User: The target is a YmaF family protein from Bacillota: MGFGFRPGGQRPPIKTHVHNYRTLTSFDVWHTHGMAGVTSPTINPGPRHVHSMEGKTTLVNGHVHSYKNITGPAIPTRPGFHIHRYYGTVAIAGRLPHIHRYMGFTSEAPDDNS

The starting binder is a nanobody: QVKLQESGGGLVQPGGSLRLSCASSVPLSSFIAMGWYRQAPGKQRELVAGITSFGETHYADSVKGRFTISRDDAKNTVFLQMNSLTTEDTAVYYCNAFADDDYGEYDYWGQGTQVTVSS

A model of the two together, with the target as the first chain:
Amino acid sequence: MGFGFRPGGQRPPIKTHVHNYRTLTSFDVWHTHGMAGVTSPTINPGPRHVHSMEGKTTLVNGHVHSYKNITGPAIPTRPGFHIHRYYGTVAIAGRLPHIHRYMGFTSEAPDDNS
Amino acid sequence: QVKLQESGGGLVQPGGSLRLSCASSVPLSSFIAMGWYRQAPGKQRELVAGITSFGETHYADSVKGRFTISRDDAKNTVFLQMNSLTTEDTAVYYCNAFADDDYGEYDYWGQGTQVTVSS
Repeated sequence: MGFGFRPGGQRPPIKTHVHNYRTLTSFDVWHTHGMAGVTSPTINPGPRHVHSMEGKTTLVNGHVHSYKNITGPAIPTRPGFHIHRYYGTVAIAGRLPHIHRYMGFTSEAPDDNS
Repeated sequence: QVKLQESGGGLVQPGGSLRLSCASSVPLSSFIAMGWYRQAPGKQRELVAGITSFGETHYADSVKGRFTISRDDAKNTVFLQMNSLTTEDTAVYYCNAFADDDYGEYDYWGQGTQVTVSS
């Protein structure tokens, strides 16, 4: 009976994670949009990893805005867990062309390999 | 130069409350987000609560329901109301402000204020 025996040589896959996000855009042209989604898996694994986020806002006043962005680096919240800050500008859209700004924090997620 | 000054820390019994304040030398609209971090001896500094310039808030799961972050833009001040404190909340609490300008992203930090929860 031995410790650590690995008879096939296969390595387990590196676990990675995603975050949920939900926010409202800035109020511009007398409205705001909801913005929610799930980030990509971890980019550049490590204590300062990031995630990408992309999607479309909620439909308001007959239009949506597209967005694509990268979060800030991981911020510890408690041992083995973290969040990310994000901020940016949605793509121009609408019958009267305009933009909105957004900012927020992701949901908490476990660190990789935890 | 941006300066952040914390106040309101101290010694409190378990179950007690404290309110931390962070006064900024510049308008809070200068920042994308502000927050409170804490660090216990031998531990990593960790986010406790954050608030964006749009008023959206975030809390670490360990403090959710007990702590409330708020901002008073007229006073250039961010607050952390801490209720139902336990000994696990003992730490130095730091105010943070996050900005992005023409020269890049930057975090500003206060000097920290000690919170001690002890029976």

What does the site look like?

Reply: It consists mostly of strands, including the target's Ile75 to Pro79, Ile83, Arg85 to Tyr87 and Arg101 to Phe105, with a few loop residues. The nanobody meets it with all three CDR loops and part of its framework. Numbering is sequential along each chain, not by an antibody scheme. All structures and effects on binding here are computed estimates, not measurements.

User: If Ile32Thr and Asp107Asn went into the binder, would the complex be more or less stable?

Reply: Much less stable, by prediction. In CDR1, Ile32 rests against the target's Tyr87 and Met103, while Asp107 in CDR3 forms a salt bridge with target Arg85. The variant has no reliable docking position. Lost hydrophobic surface, lost charge or both could be responsible.

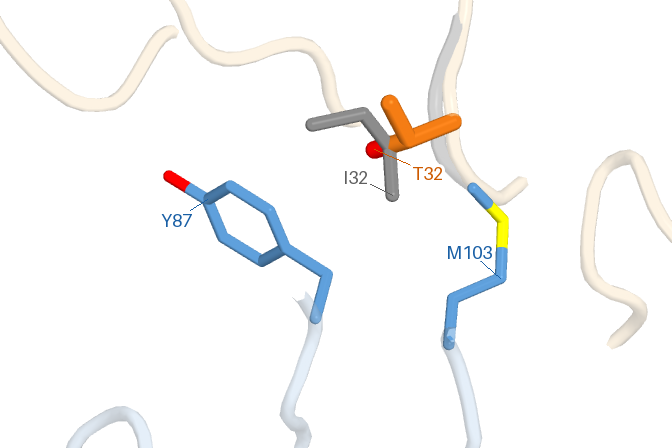
Ile32Thr, overlaid on the parent's pose, near target Tyr87 and Met103, with the old side chain gray, the new one orange and target residues blue. In every panel, a dashed line is a polar contact in that particular model; the text counts only contacts that most of the models share.

User: Would the variant with Gly50Trp and Asp100Glu be a stronger or weaker candidate?

Reply: Far weaker, it seems, with no trustworthy modelled pose. Gly50 in CDR2 just grazes the target's Phe105, and Asp100 in CDR3 hydrogen-bonds to target Tyr87. Tryptophan may not fit where glycine sits, though this pair cannot separate the two mutations.

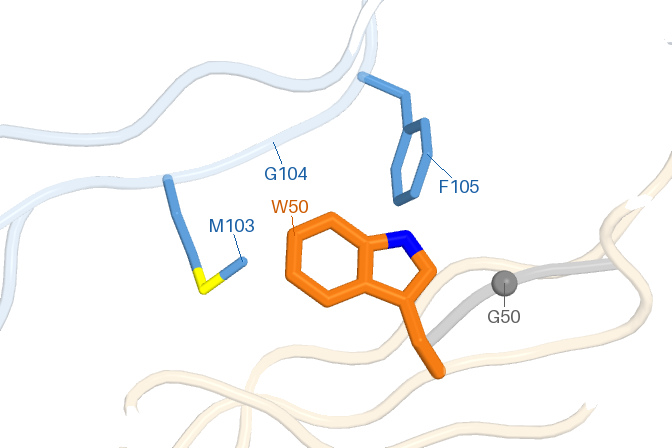
Gly50Trp beside target Met103, Gly104 and Phe105.

User: Do Glu56Thr and Asp107Trp leave the target bound more firmly?

Reply: No, far less firmly in the prediction, which leaves the binder's placement uncertain. Glu56 in CDR2 only brushes the target's Thr23, Leu24 and Phe105. Tryptophan at 107 cannot keep the salt bridge to target Arg85, a plausible but unisolated cause.

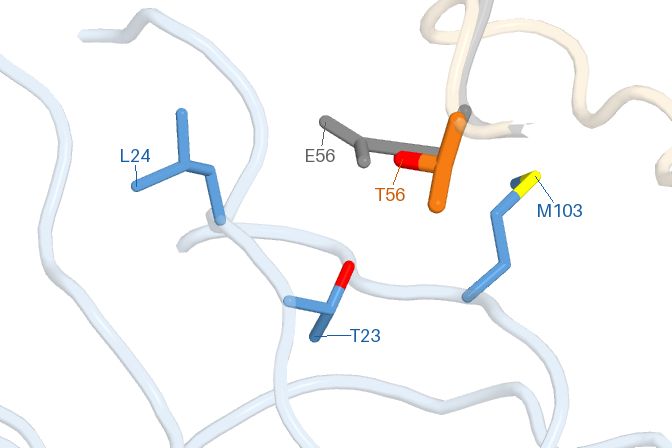
Glu56Thr near target Thr23, Leu24 and Met103.

User: Does Gly50Leu alone retain less affinity than the parent sequence?

Reply: Yes, much less is predicted. Glycine's faint contact with target Phe105 gives way to a complex that cannot be modelled with confidence. This time position 50 alone is responsible, suggesting that it lacks room for leucine or needs glycine's backbone freedom.

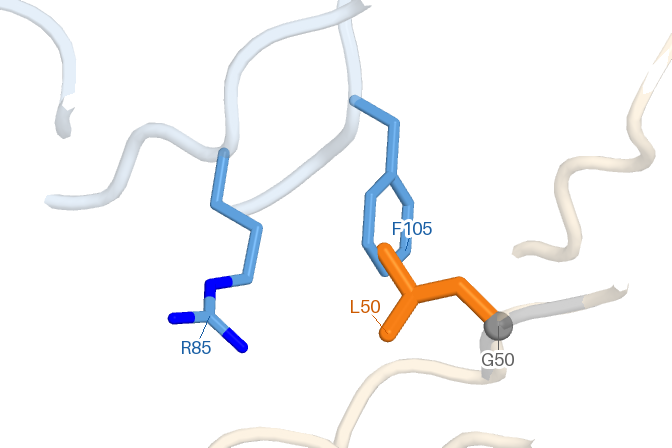
Gly50Leu, overlaid on the parent's pose, near target Arg85 and Phe105.

User: Are Gly50Asp and Glu105Ile likely to make the binder stickier?

Reply: No, it is expected to be far less sticky, and no dependable pose emerges. Aspartate puts a charge at the glycine position next to target Phe105. The binder's Glu105, in CDR3, hydrogen-bonds to target Tyr87, which an isoleucine side chain cannot do. Either change might hurt.

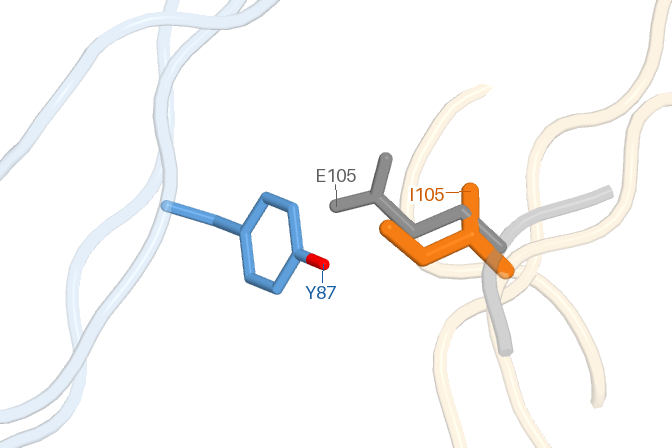
Glu105Ile, overlaid on the parent's pose, beside target Tyr87.

User: With Thr52Ile and Phe54Leu, would the complex be more or less stable?

Reply: Much less stable, as computed, with no clear binding position. In CDR2, Thr52 touches the target's Met103 and Phe105, and Phe54 lies against its Ser26, Arg101 and Met103. Both replacements are hydrophobic, so the shape of the ring or threonine's hydroxyl may matter more than greasiness.

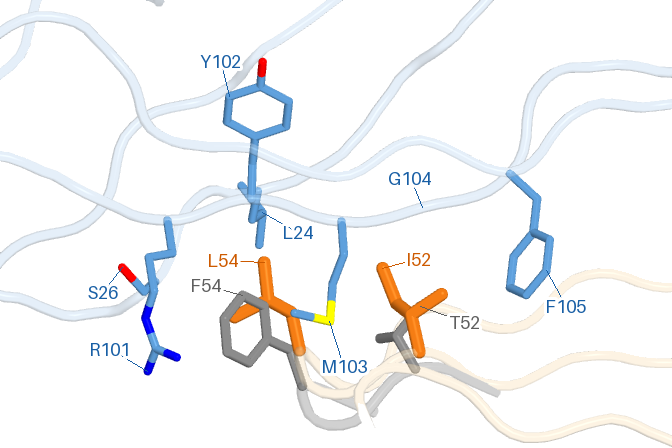
Thr52Ile and Phe54Leu, overlaid on the parent's pose, with target Ser26, Arg101, Met103 and Phe105.

User: Would Ile51Val make a stronger or weaker candidate?

Reply: Neither; it seems equivalent in the prediction. Both side chains at this CDR2 position hardly reach target Phe105, so removing one carbon probably changes little. A contact between binder Asp61 and target Glu108 disappears without evident cost. The starting sequence remains the parent.

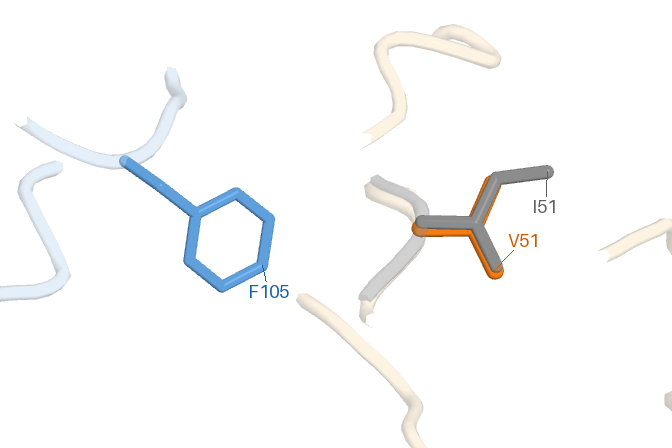
Ile51Val near target Phe105.

User: I'm curious whether Phe54Ile with Phe98Leu holds the target more firmly.

Reply: No, the modelled hold is far weaker, and the pose becomes unreliable. Two binder rings go at once: Phe54 by the target's Arg101 and Met103, and Phe98, in CDR3, against its Arg85 and Tyr87. Flat rings can stack on arginine and tyrosine, which branched side chains may imitate poorly.

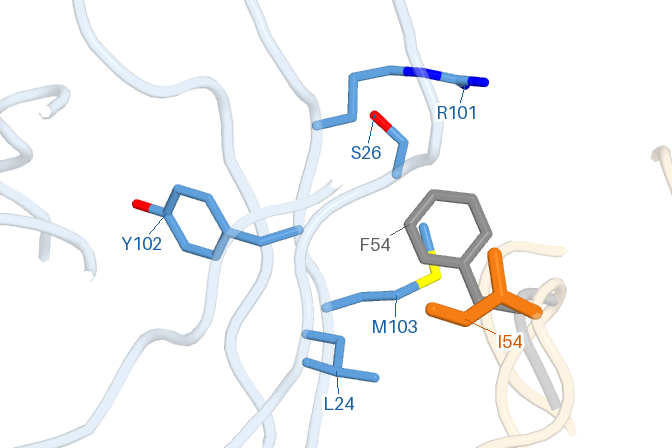
Phe54Ile, overlaid on the parent's pose, with target Ser26, Arg101 and Met103.

User: Does the variant with Ala33Ile and Asp100Glu retain less affinity?

Reply: No, it is predicted to hold much more, and it becomes the parent sequence. Ala33 in CDR1 scarcely reaches target Phe105, whereas isoleucine nestles against Arg85, Met103 and Phe105. Glu100 still touches target Tyr87, though without aspartate's hydrogen bond. Elsewhere, binder Leu47 gains contact with target Phe105, while binder Asp61 trades its salt bridge to target Arg78 for a backbone hydrogen bond with Glu108. Filling space at 33 is an attractive explanation, but neither mutation is tested alone.

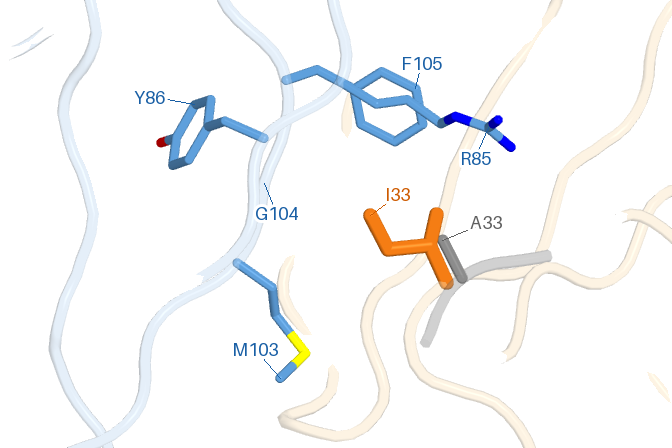
Ala33Ile among target Arg85, Met103 and Phe105.

User: Are Ile32Trp and Phe98Gln likely to make this new parent stickier?

Reply: No, far less sticky by prediction, with no convincing docked arrangement. Both original residues touch target Tyr87, with Ile32 also on Met103 and Phe98 on Arg85. Tryptophan may crowd that patch, while glutamine gives up an aromatic face.

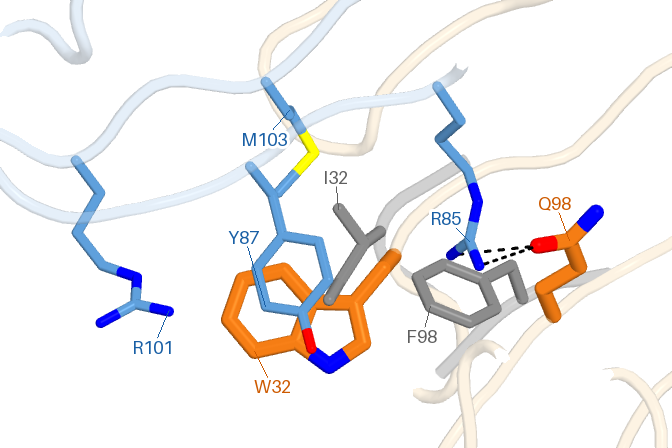
Ile32Trp and Phe98Gln near target Arg85, Tyr87 and Met103.

User: If Thr52Ile and Asp107Ser went in, would the complex be more or less stable?

Reply: Much less stable in the model, which cannot place the binder reliably. Isoleucine adds bulk where Thr52 meets target Met103, and serine removes the charge paired with target Arg85. Every replacement of Asp107 so far fares badly, but always alongside another mutation.

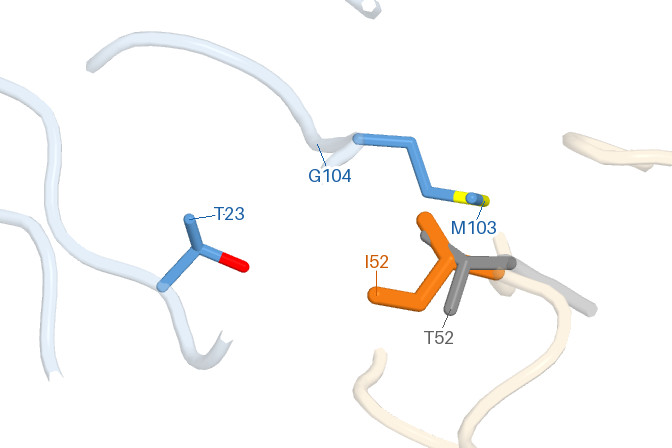
Thr52Ile near target Thr23, Met103 and Gly104.

User: Would Ile32Gln with Ile33Gln be a stronger or weaker candidate?

Reply: Far weaker, it seems, and the computed pose is uncertain. Together these isoleucines cover the target's Arg85, Tyr87, Met103 and Phe105. Two polar amides are probably costly to bury on that largely hydrophobic surface.

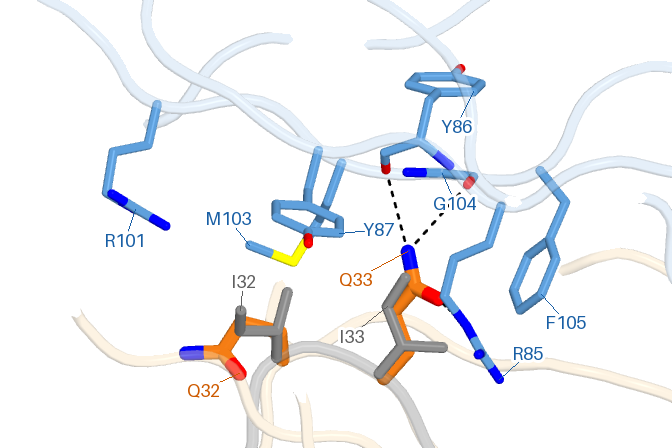
Ile32Gln and Ile33Gln facing target Arg85, Tyr87, Met103 and Phe105.

User: Do Ser53Gly and Phe98Trp leave the target bound more firmly than the parent sequence does?

Reply: Yes, more firmly by prediction, and both are carried forward. Position 53 in CDR2 only skims target Met103 with either residue. Trp98 keeps phenylalanine's contacts with target Arg85 and Tyr87 and adds Tyr86. Meanwhile, binder Ile33 exchanges target Met103 for Gly104, and binder Asp61 loses its hydrogen bond to target Glu108. The broader ring plausibly covers the strand better, though glycine could also help the loop settle.

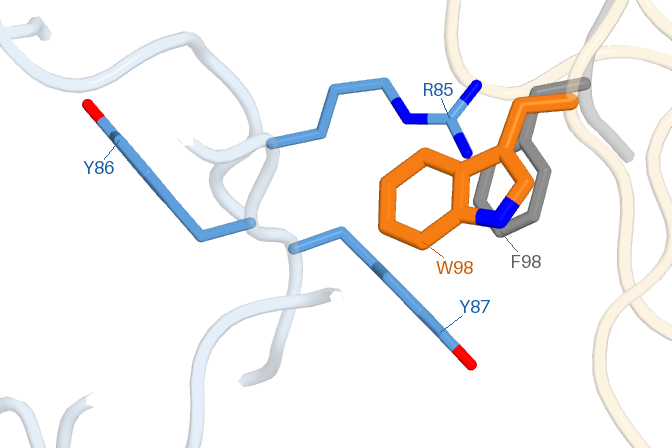
Phe98Trp against target Arg85, Tyr86 and Tyr87.

User: Does the variant with Ile32Leu and Phe54Ala retain less affinity?

Reply: Yes, less is predicted, though it still docks. Leu32 keeps isoleucine's contacts with target Tyr87 and Met103. Phe54 in this parent touches the target's Ser26, Arg101, Tyr102 and Met103, while alanine makes no persistent contact, so the missing ring is the likelier cause. A new salt bridge from binder Glu100 to target Arg101 does not make up the difference.

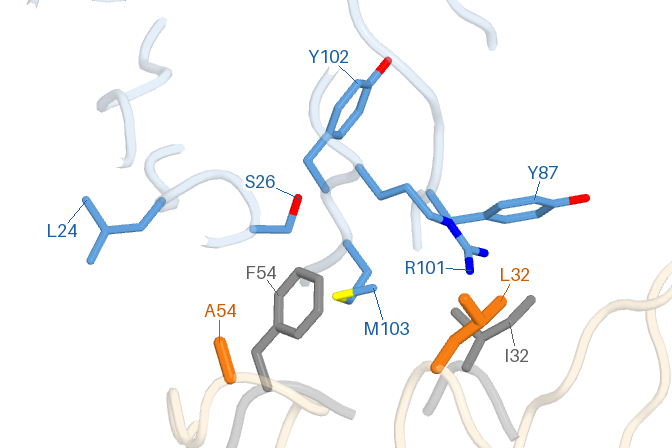
Ile32Leu and Phe54Ala with target Ser26, Tyr87, Arg101, Tyr102 and Met103.

User: Is His58Trp likely to make the binder stickier?

Reply: Yes, it is expected to be stickier, and it joins the parent sequence. His58 in CDR2 lies against the target's Ile83 and Phe105. Tryptophan keeps both and reaches Thr77, while binder Thr52 gains contact with target Phe105. This single mutation earns the credit, presumably because a larger, less polar ring buries more of that hydrophobic patch.

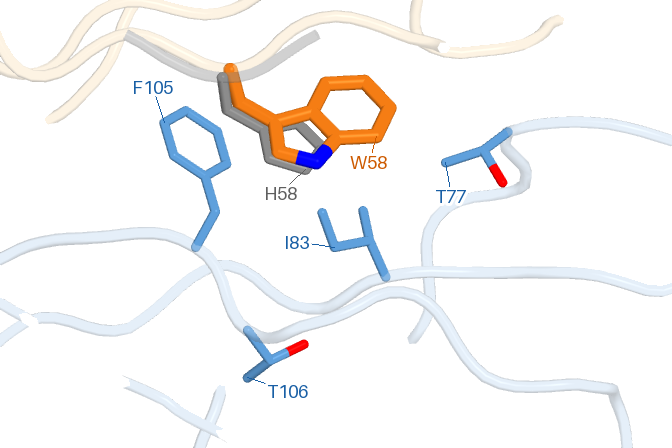
His58Trp against target Thr77, Ile83 and Phe105.

User: With Thr52Asp and Phe54Tyr, would the complex be more or less stable?

Reply: Less stable, as modelled. Asp52 keeps threonine's contact with target Met103 but loses Phe105. Tyr54 stays on the target's Ser26 and Met103 but loses Arg101 and Tyr102. A carboxylate may suit these nonpolar neighbours poorly, or the added hydroxyl may displace the ring.

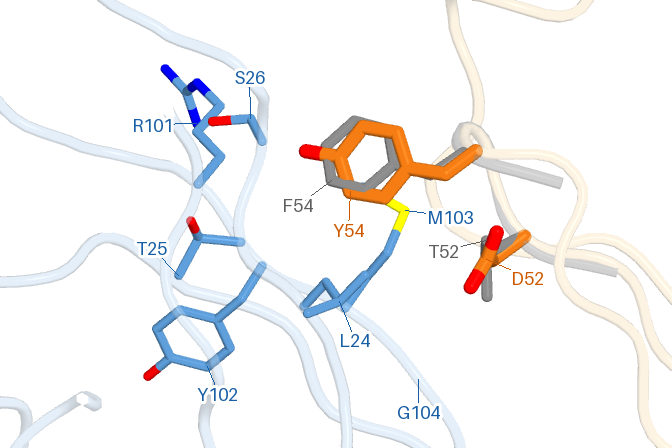
Thr52Asp and Phe54Tyr near target Ser26, Arg101, Tyr102 and Met103.

User: Would Gly50Asn make a stronger or weaker candidate?

Reply: Far weaker, according to the prediction. Asparagine makes fuller contact with target Phe105 than glycine does, but in the binder's framework, Gln44 loses target Pro76 and Glu46 loses Pro76 and Thr77. A side chain here may wedge the surfaces apart, which would also fit the poor results with tryptophan, leucine and aspartate.

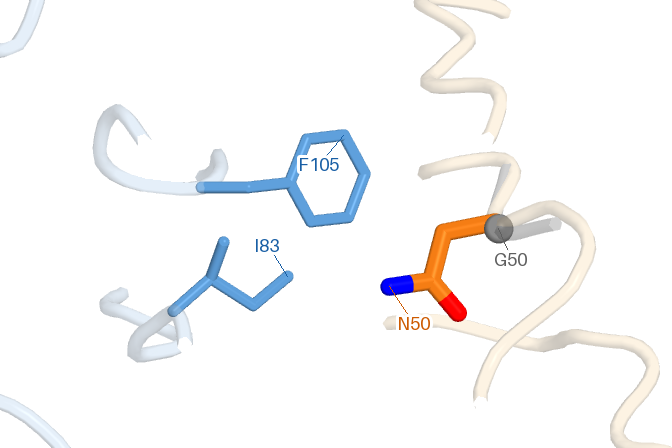
Gly50Asn near target Ile83 and Phe105.

User: Which design is best overall?

Reply: The one carrying Ala33Ile, Ser53Gly, His58Trp, Phe98Trp and Asp100Glu. Its interface is modelled with confidence, and it is predicted to bind far better than the start.

Its sequence is: QVKLQESGGGLVQPGGSLRLSCASSVPLSSFIIMGWYRQAPGKQRELVAGITGFGETWYADSVKGRFTISRDDAKNTVFLQMNSLTTEDTAVYYCNAWAEDDYGEYDYWGQGTQVTVSS

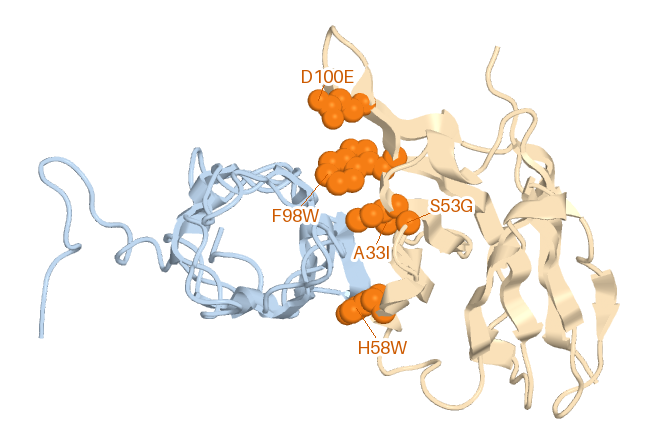
The whole final complex, with the target pale blue, the binder pale orange and side chains that differ from the start as orange spheres.

User: What does this target want from a binder?

Reply: The predictions favor hydrophobic and aromatic cover for its strands. That means aliphatic binder residues at 32, on target Tyr87 and Met103, and at 33, on Arg85 and Phe105. It also means broad rings: binder Phe54 by target Arg101 and Met103, Trp58 over Thr77, Ile83 and Phe105, and Trp98 along Arg85 to Tyr87. Only Trp58's benefit is isolated.

The favored design also keeps polar partners, with binder Asp107 and Asn96 meeting target Arg85, and binder Glu100 and Glu105 hydrogen-bonding to target Tyr87. Its framework residues Tyr37, Gln44, Glu46 and Leu47, never mutated here, line the target's Ile75 to Arg78, and Leu47 forms a backbone hydrogen bond with Pro76.

The clearest thing to avoid is replacing the binder's Gly50. On the weaker evidence of paired mutations, the predictions also disfavor polar residues at 32 and 33, changes to Thr52 or Phe54, losing the ring at 98 and removing the charge at 107.